User: The target is an anti-sigma factor antagonist from Variovorax.

Target sequence: MELRTEQLAEGIEKISLIGRLDSAGTQEIDMRFAALVATRKLLAVVDMSEVSFLASIGIRALITNARAQKQRGGEMALAGPPPLVADVLKVAGVDTIIPLYPDVDTAFSALKAGAE

Starting minibinder: SKEEIERGDSTMLLKKLAKMYSKTKDKEAKARLKELIKEEIKNLEKFPNLSEETKKLIKEVKKLIAQ

Every binding outcome here is inferred from predicted structures, with nothing measured. What happens with lysine in place of the binder's Leu13 and histidine in place of Lys16?

Advisor: Computed binding goes down sharply. In the binder's first helix, Leu13 rests against target Ile59 and Arg60, while Lys16 contacts target Thr96 and Ile97. The mutant cannot be placed reliably, perhaps because a positive charge fits poorly where the leucine sat.

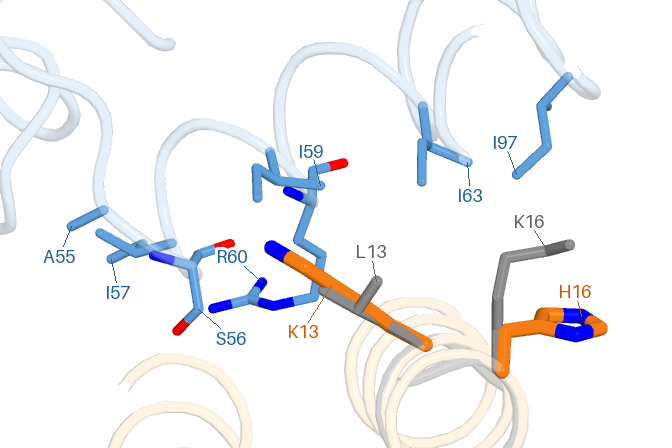
Lysine in place of Leu13 and histidine in place of Lys16, overlaid on the earlier pose near target Ile59, Arg60 and Ile97, with old side chains gray, new ones orange and target residues blue. These views use one predicted model apiece and draw its polar contacts as dashes; the text counts only contacts that most of the models share.

User: Asparagine in place of Met20 and glutamine in place of Glu39?

Advisor: Predicted affinity is much higher, making this the best design so far. Methionine only grazes the target, whereas asparagine hydrogen-bonds to its backbone at Val91 and Ala92. In the second helix, Gln39 keeps a bond to target Ser56's backbone and adds contact with Ala55. Either change could be responsible, and both carry forward.

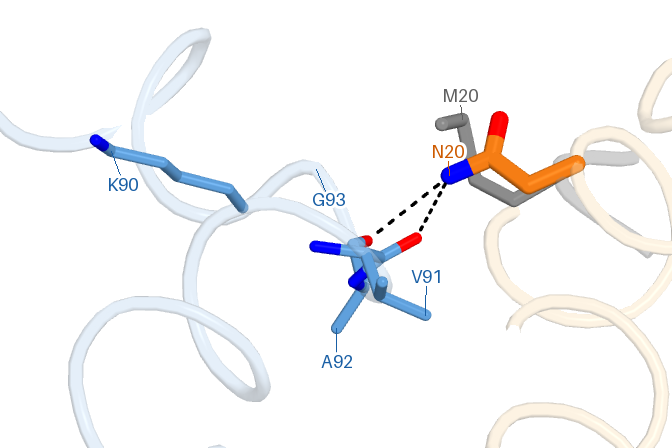
Asparagine in place of Met20, beside target Val91 and Ala92.

User: Alanine in place of Asp9 and aspartate in place of Glu40?

Advisor: Computed binding is about level, and neither is kept. Alanine gives up polar bonds to target Thr64 and Arg67, and Asp40 hardly reaches target Ser56. New packing, including against target Ile63, may compensate.

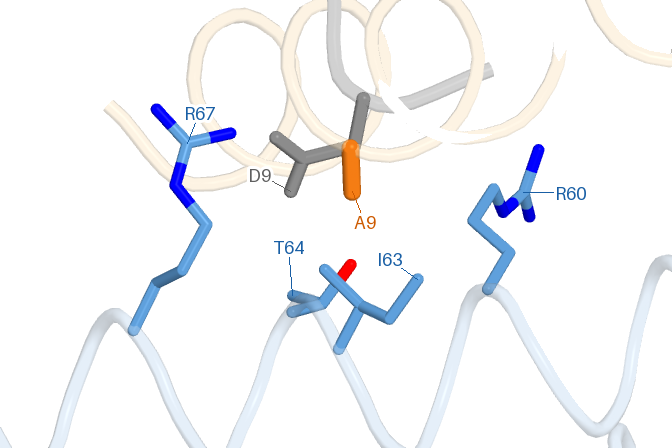
Alanine in place of Asp9, near target Ile63, Thr64 and Arg67.

User: Tyrosine in place of Ser10 and glutamine in place of Lys16?

Advisor: This mutant is much less likely to bind, by the model. Tyr10 leans on target Arg60, but Gln16 loses the hydrogen bond to target Thr96 and contact with Ile97, possibly outweighing that gain.

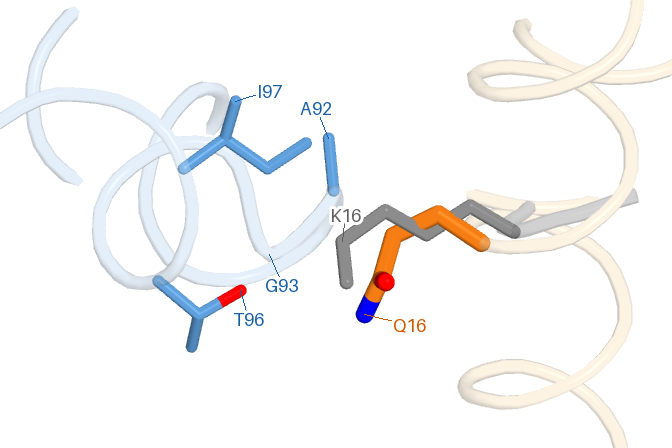
Glutamine in place of Lys16, near target Gly93, Thr96 and Ile97.

User: Isoleucine in place of Arg32?

Advisor: Predicted affinity is essentially unchanged, so arginine stays. Isoleucine preserves packing against target Val88 and Val91 without the salt bridge to Asp87, suggesting that bridge is dispensable.

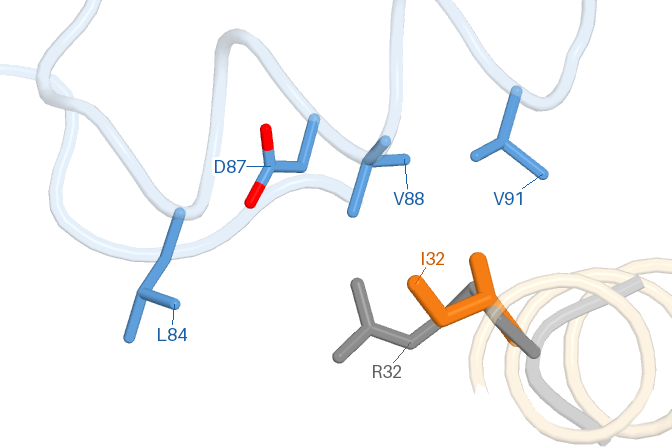
Isoleucine in place of Arg32, near target Asp87, Val88 and Val91.

User: Phenylalanine in place of Leu36?

Advisor: It is predicted to bind more weakly. The ring retains leucine's contacts with target Ser56, Ile59 and Val88 and adds Ala55, but binder Lys2 loses its salt bridge to target Asp30. The extra bulk may shift the binder.

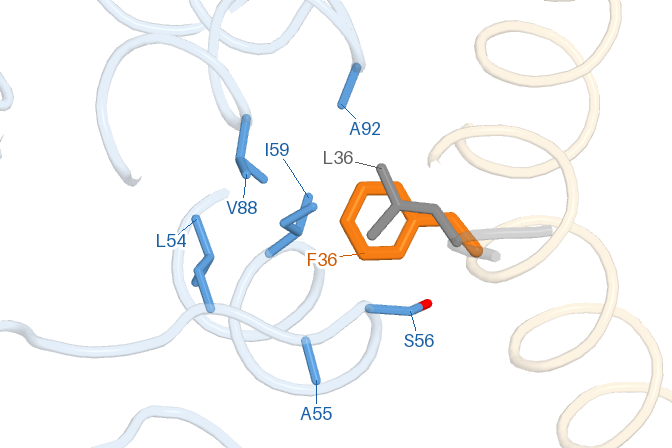
Phenylalanine in place of Leu36, among target Ala55, Ser56, Ile59 and Val88.

User: Serine in place of Lys16?

Advisor: Computed binding goes down steeply. Serine bonds to the backbone of target Ala92, but seems too short to maintain lysine's contacts with target Gly93, Thr96 and Ile97.

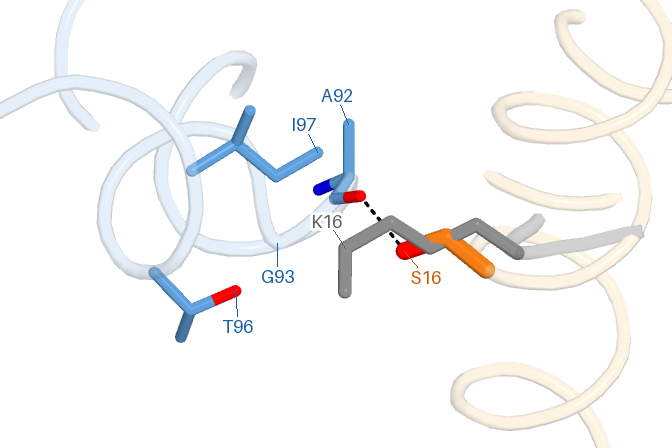
Serine in place of Lys16, near target Ala92, Thr96 and Ile97.

User: Phenylalanine in place of Met12 and isoleucine in place of Ala29?

Advisor: Predicted affinity is lower. Phe12 packs against target Ile63, Arg67 and Ile97, where methionine made little contact, while binder position 29 still only brushes the target. Losses elsewhere, including binder Lys2's salt bridge, may cancel the gain.

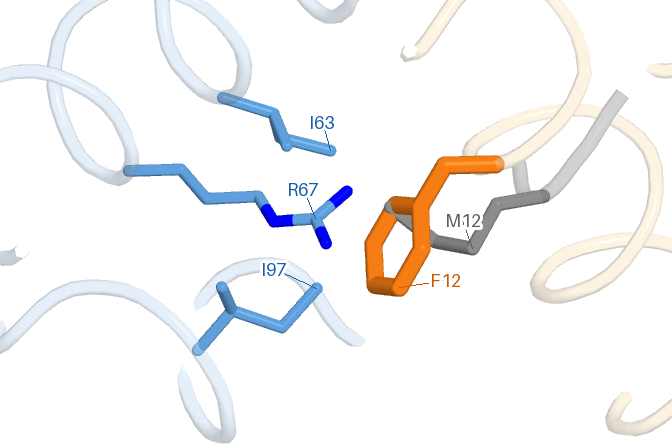
Phenylalanine in place of Met12, beside target Ile63, Arg67 and Ile97.

User: Tyrosine in place of Glu6?

Advisor: This is predicted to bind more tightly and becomes the best design so far. Glutamate puts a negative charge near target Asp30. Tyrosine probably relieves that repulsion, while hydrogen-bonding to Asp30 and lying against it and target Arg60 and Thr64.

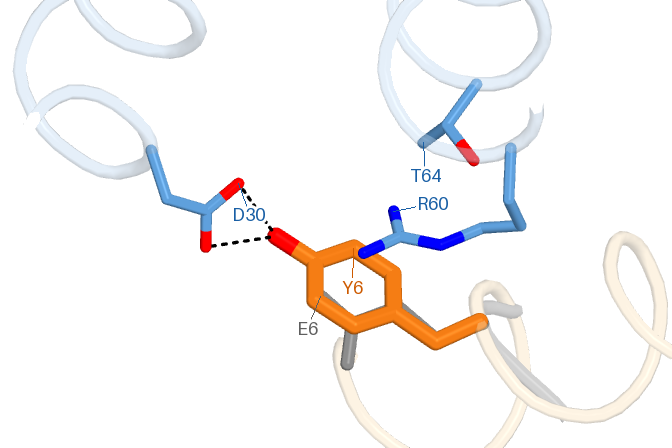
Tyrosine in place of Glu6, near target Asp30, Arg60 and Thr64.

User: Methionine in place of Gln39?

Advisor: By the model, binding is far less likely. No dependable pose emerges, but methionine cannot reproduce glutamine's hydrogen bond to target Ser56's backbone, a plausible cause.

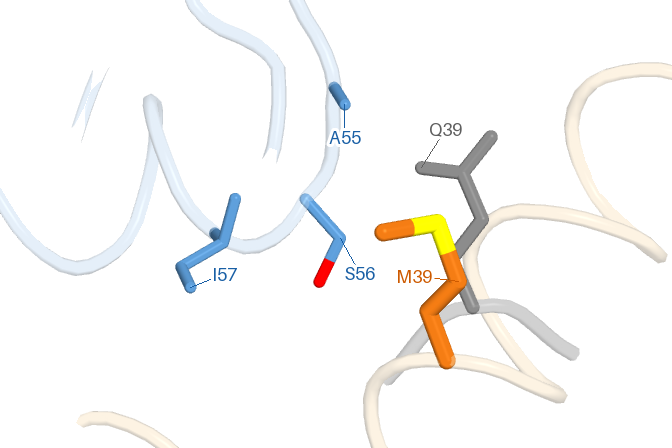
Methionine in place of Gln39, with target Ala55 and Ser56.

User: Leucine in place of Met12 and tyrosine in place of Asn43?

Advisor: Predicted affinity is much lower. Leu12 loses contact with target Ile63, and Tyr43 trades a bond to target Ser56 and packing on Ile57 for contact with Arg60. Binder Tyr6 also loses its hydrogen bond, so several losses may contribute.

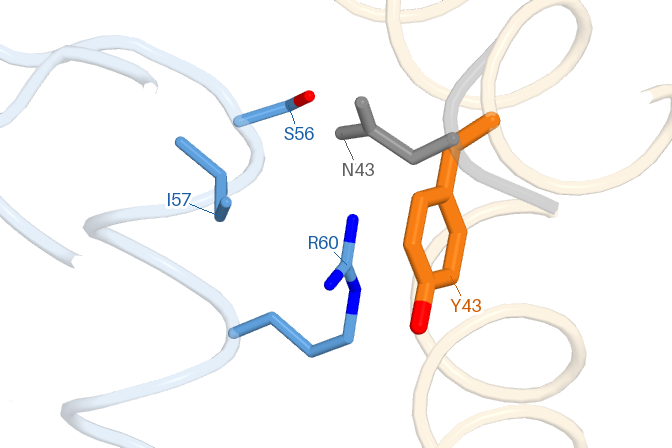
Tyrosine in place of Asn43, near target Ser56, Ile57 and Arg60.

User: Serine in place of Lys16, now with glutamine in place of Glu40?

Advisor: Computed binding holds roughly steady, and neither is adopted. Gln40 preserves the bonds to target Ser56, while Ser16 scarcely meets the target. Serine alone was costly earlier; binder Tyr6 or Gln40 may cushion the loss, but the contacts do not settle this.

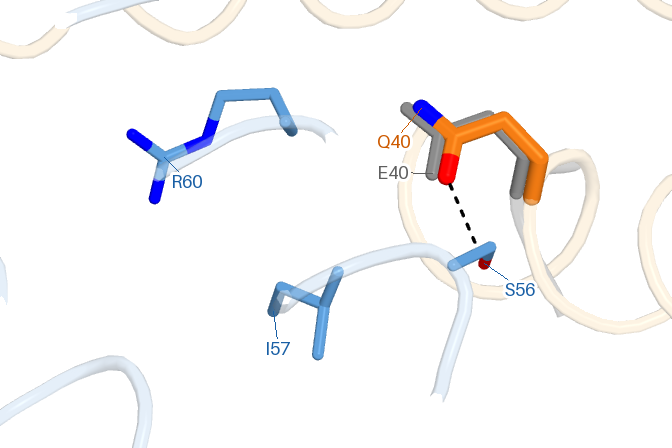
Glutamine in place of Glu40, near target Ser56 and Arg60.

User: Valine in place of Leu36 and aspartate in place of Asn43?

Advisor: The mutant is predicted to bind more weakly. It sits differently, with both positions leaving target Ser56. Val36 meets target Leu84 and Val88, and Asp43 lands against target Phe53 and near Asp22, which may repel it.

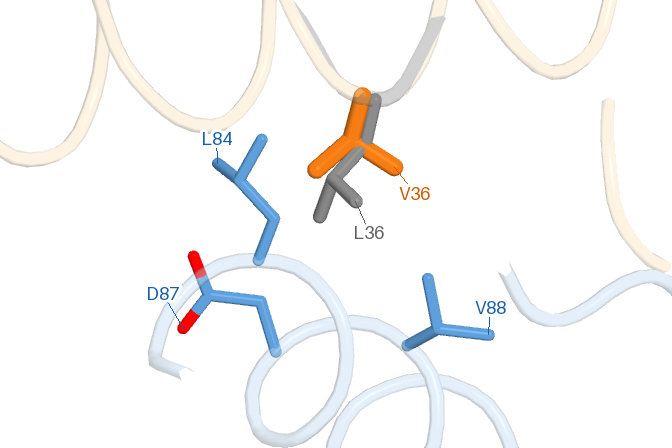
Valine in place of Leu36, near target Leu84 and Val88, with the old binder overlaid on the new pose.

User: Threonine in place of both Ile5 and Leu17?

Advisor: Computed binding goes down a long way. Binder position 5 makes little contact either way, but Thr17 loses leucine's packing against target Ala92. That suggests a longer nonpolar side chain matters there, though the changes are not separated.

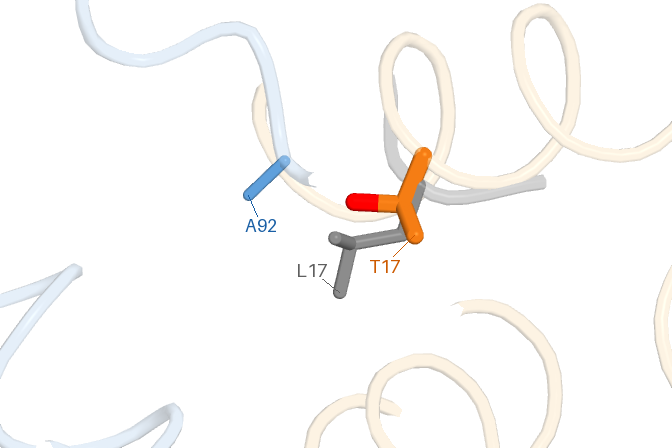
Threonine in place of Leu17, near target Ala92.

User: Asparagine in place of Asp9 and arginine in place of Ala29?

Advisor: This one is less likely to bind, by the model. Asn9 hydrogen-bonds to target Thr64 and Arg67 but lacks aspartate's salt bridge and packing, while Arg29 gains contact with target Val91. The lost charge may not explain it, since the mutant with Ala9 held level.

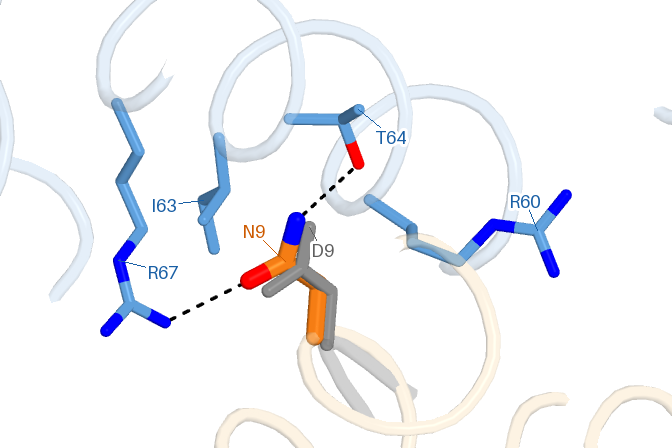
Asparagine in place of Asp9, near target Thr64 and Arg67.

User: Glutamate in place of Tyr6 and serine in place of Asp26?

Advisor: Predicted affinity is far lower. Glu6 forms a salt bridge with target Arg60 but gives up tyrosine's packing and bond to target Asp30. Position 26, in a binder loop, makes no lasting contact, so losing tyrosine is the likelier cause.

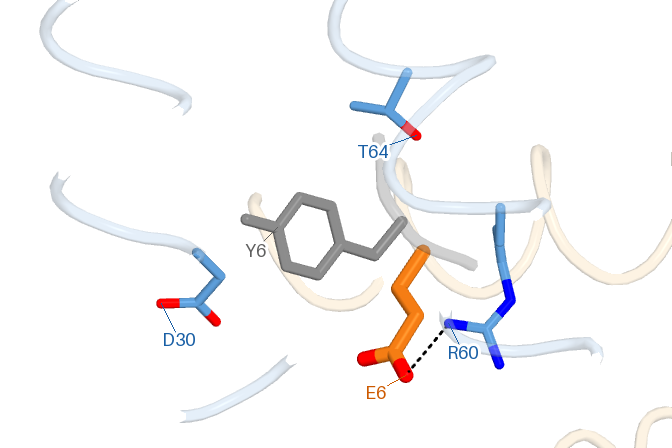
Glutamate in place of Tyr6, near target Asp30 and Arg60.

User: Tryptophan in place of Leu13 and threonine in place of Asn43?

Advisor: Binding is much less likely, by the model, and the pose is uncertain. Tryptophan may overfill leucine's space against target Ile59 and Arg60, and threonine may miss asparagine's bond to target Ser56.

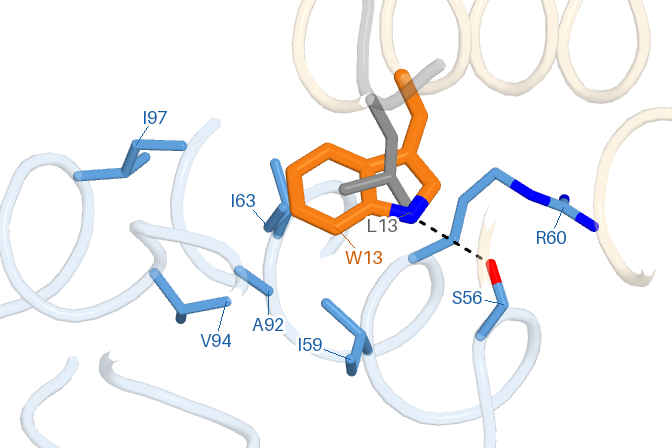
Tryptophan in place of Leu13, with target Ile59, Arg60 and Ile63.

User: Leucine in place of Lys16 and isoleucine in place of Arg32?

Advisor: Computed binding goes up, and both changes are kept. Leu16 retains contact with target Gly93 but not Thr96 or Ile97, and Ile32 exchanges target Asp87 and Val88 for Val91. Binder Leu13 and Ala29 also gain packing, so a closer fit may outweigh the lost polar bonds. Ile32 alone made little difference in an earlier design, hinting that Leu16 or the pairing matters.

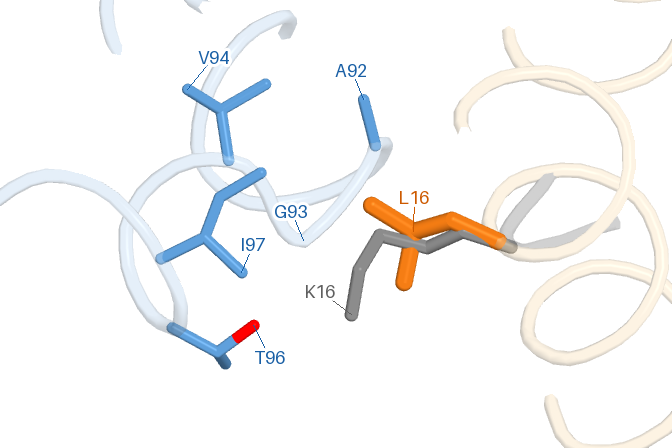
Leucine in place of Lys16, near target Gly93, Thr96 and Ile97.

User: Which design is best overall?

Advisor: That last mutant, whose predicted affinity is far higher than the starting design's. It carries Tyr6, Leu16, Asn20, Ile32 and Gln39, and its interface is modelled with confidence.

Final sequence: SKEEIYRGDSTMLLKLLAKNYSKTKDKEAKAILKELIKQEIKNLEKFPNLSEETKKLIKEVKKLIAQ

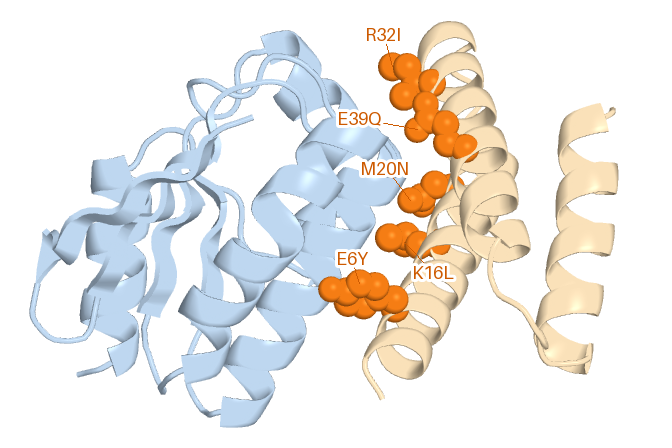
The final complex, with the target pale blue, the binder pale orange and side chains that differ from the start as orange spheres.

User: What does this target want from a binder?

Advisor: The predictions favor a center of medium-sized nonpolar side chains: binder leucines 13 and 36 around target Ile59, leucines 16 and 17 against target Gly93 and Ala92, and binder Ile32 and Leu33 over target Val91.

Around that center, they favor well-placed polar groups. Binder Lys2 and Tyr6 meet target Asp30, and binder Asn20 bonds to the backbone of target Ala92. Binder Gln39, Glu40 and Asn43 all hydrogen-bond to target Ser56. Binder Asp9 pairs with target Arg67, though it and Glu40 appear more replaceable.

They disfavor an acidic residue at binder position 6, phenylalanine at 36 and methionine at 39. On the weaker evidence of paired changes, they also disfavor charge or great bulk at 13, a small polar residue at 17 and replacing Asn43.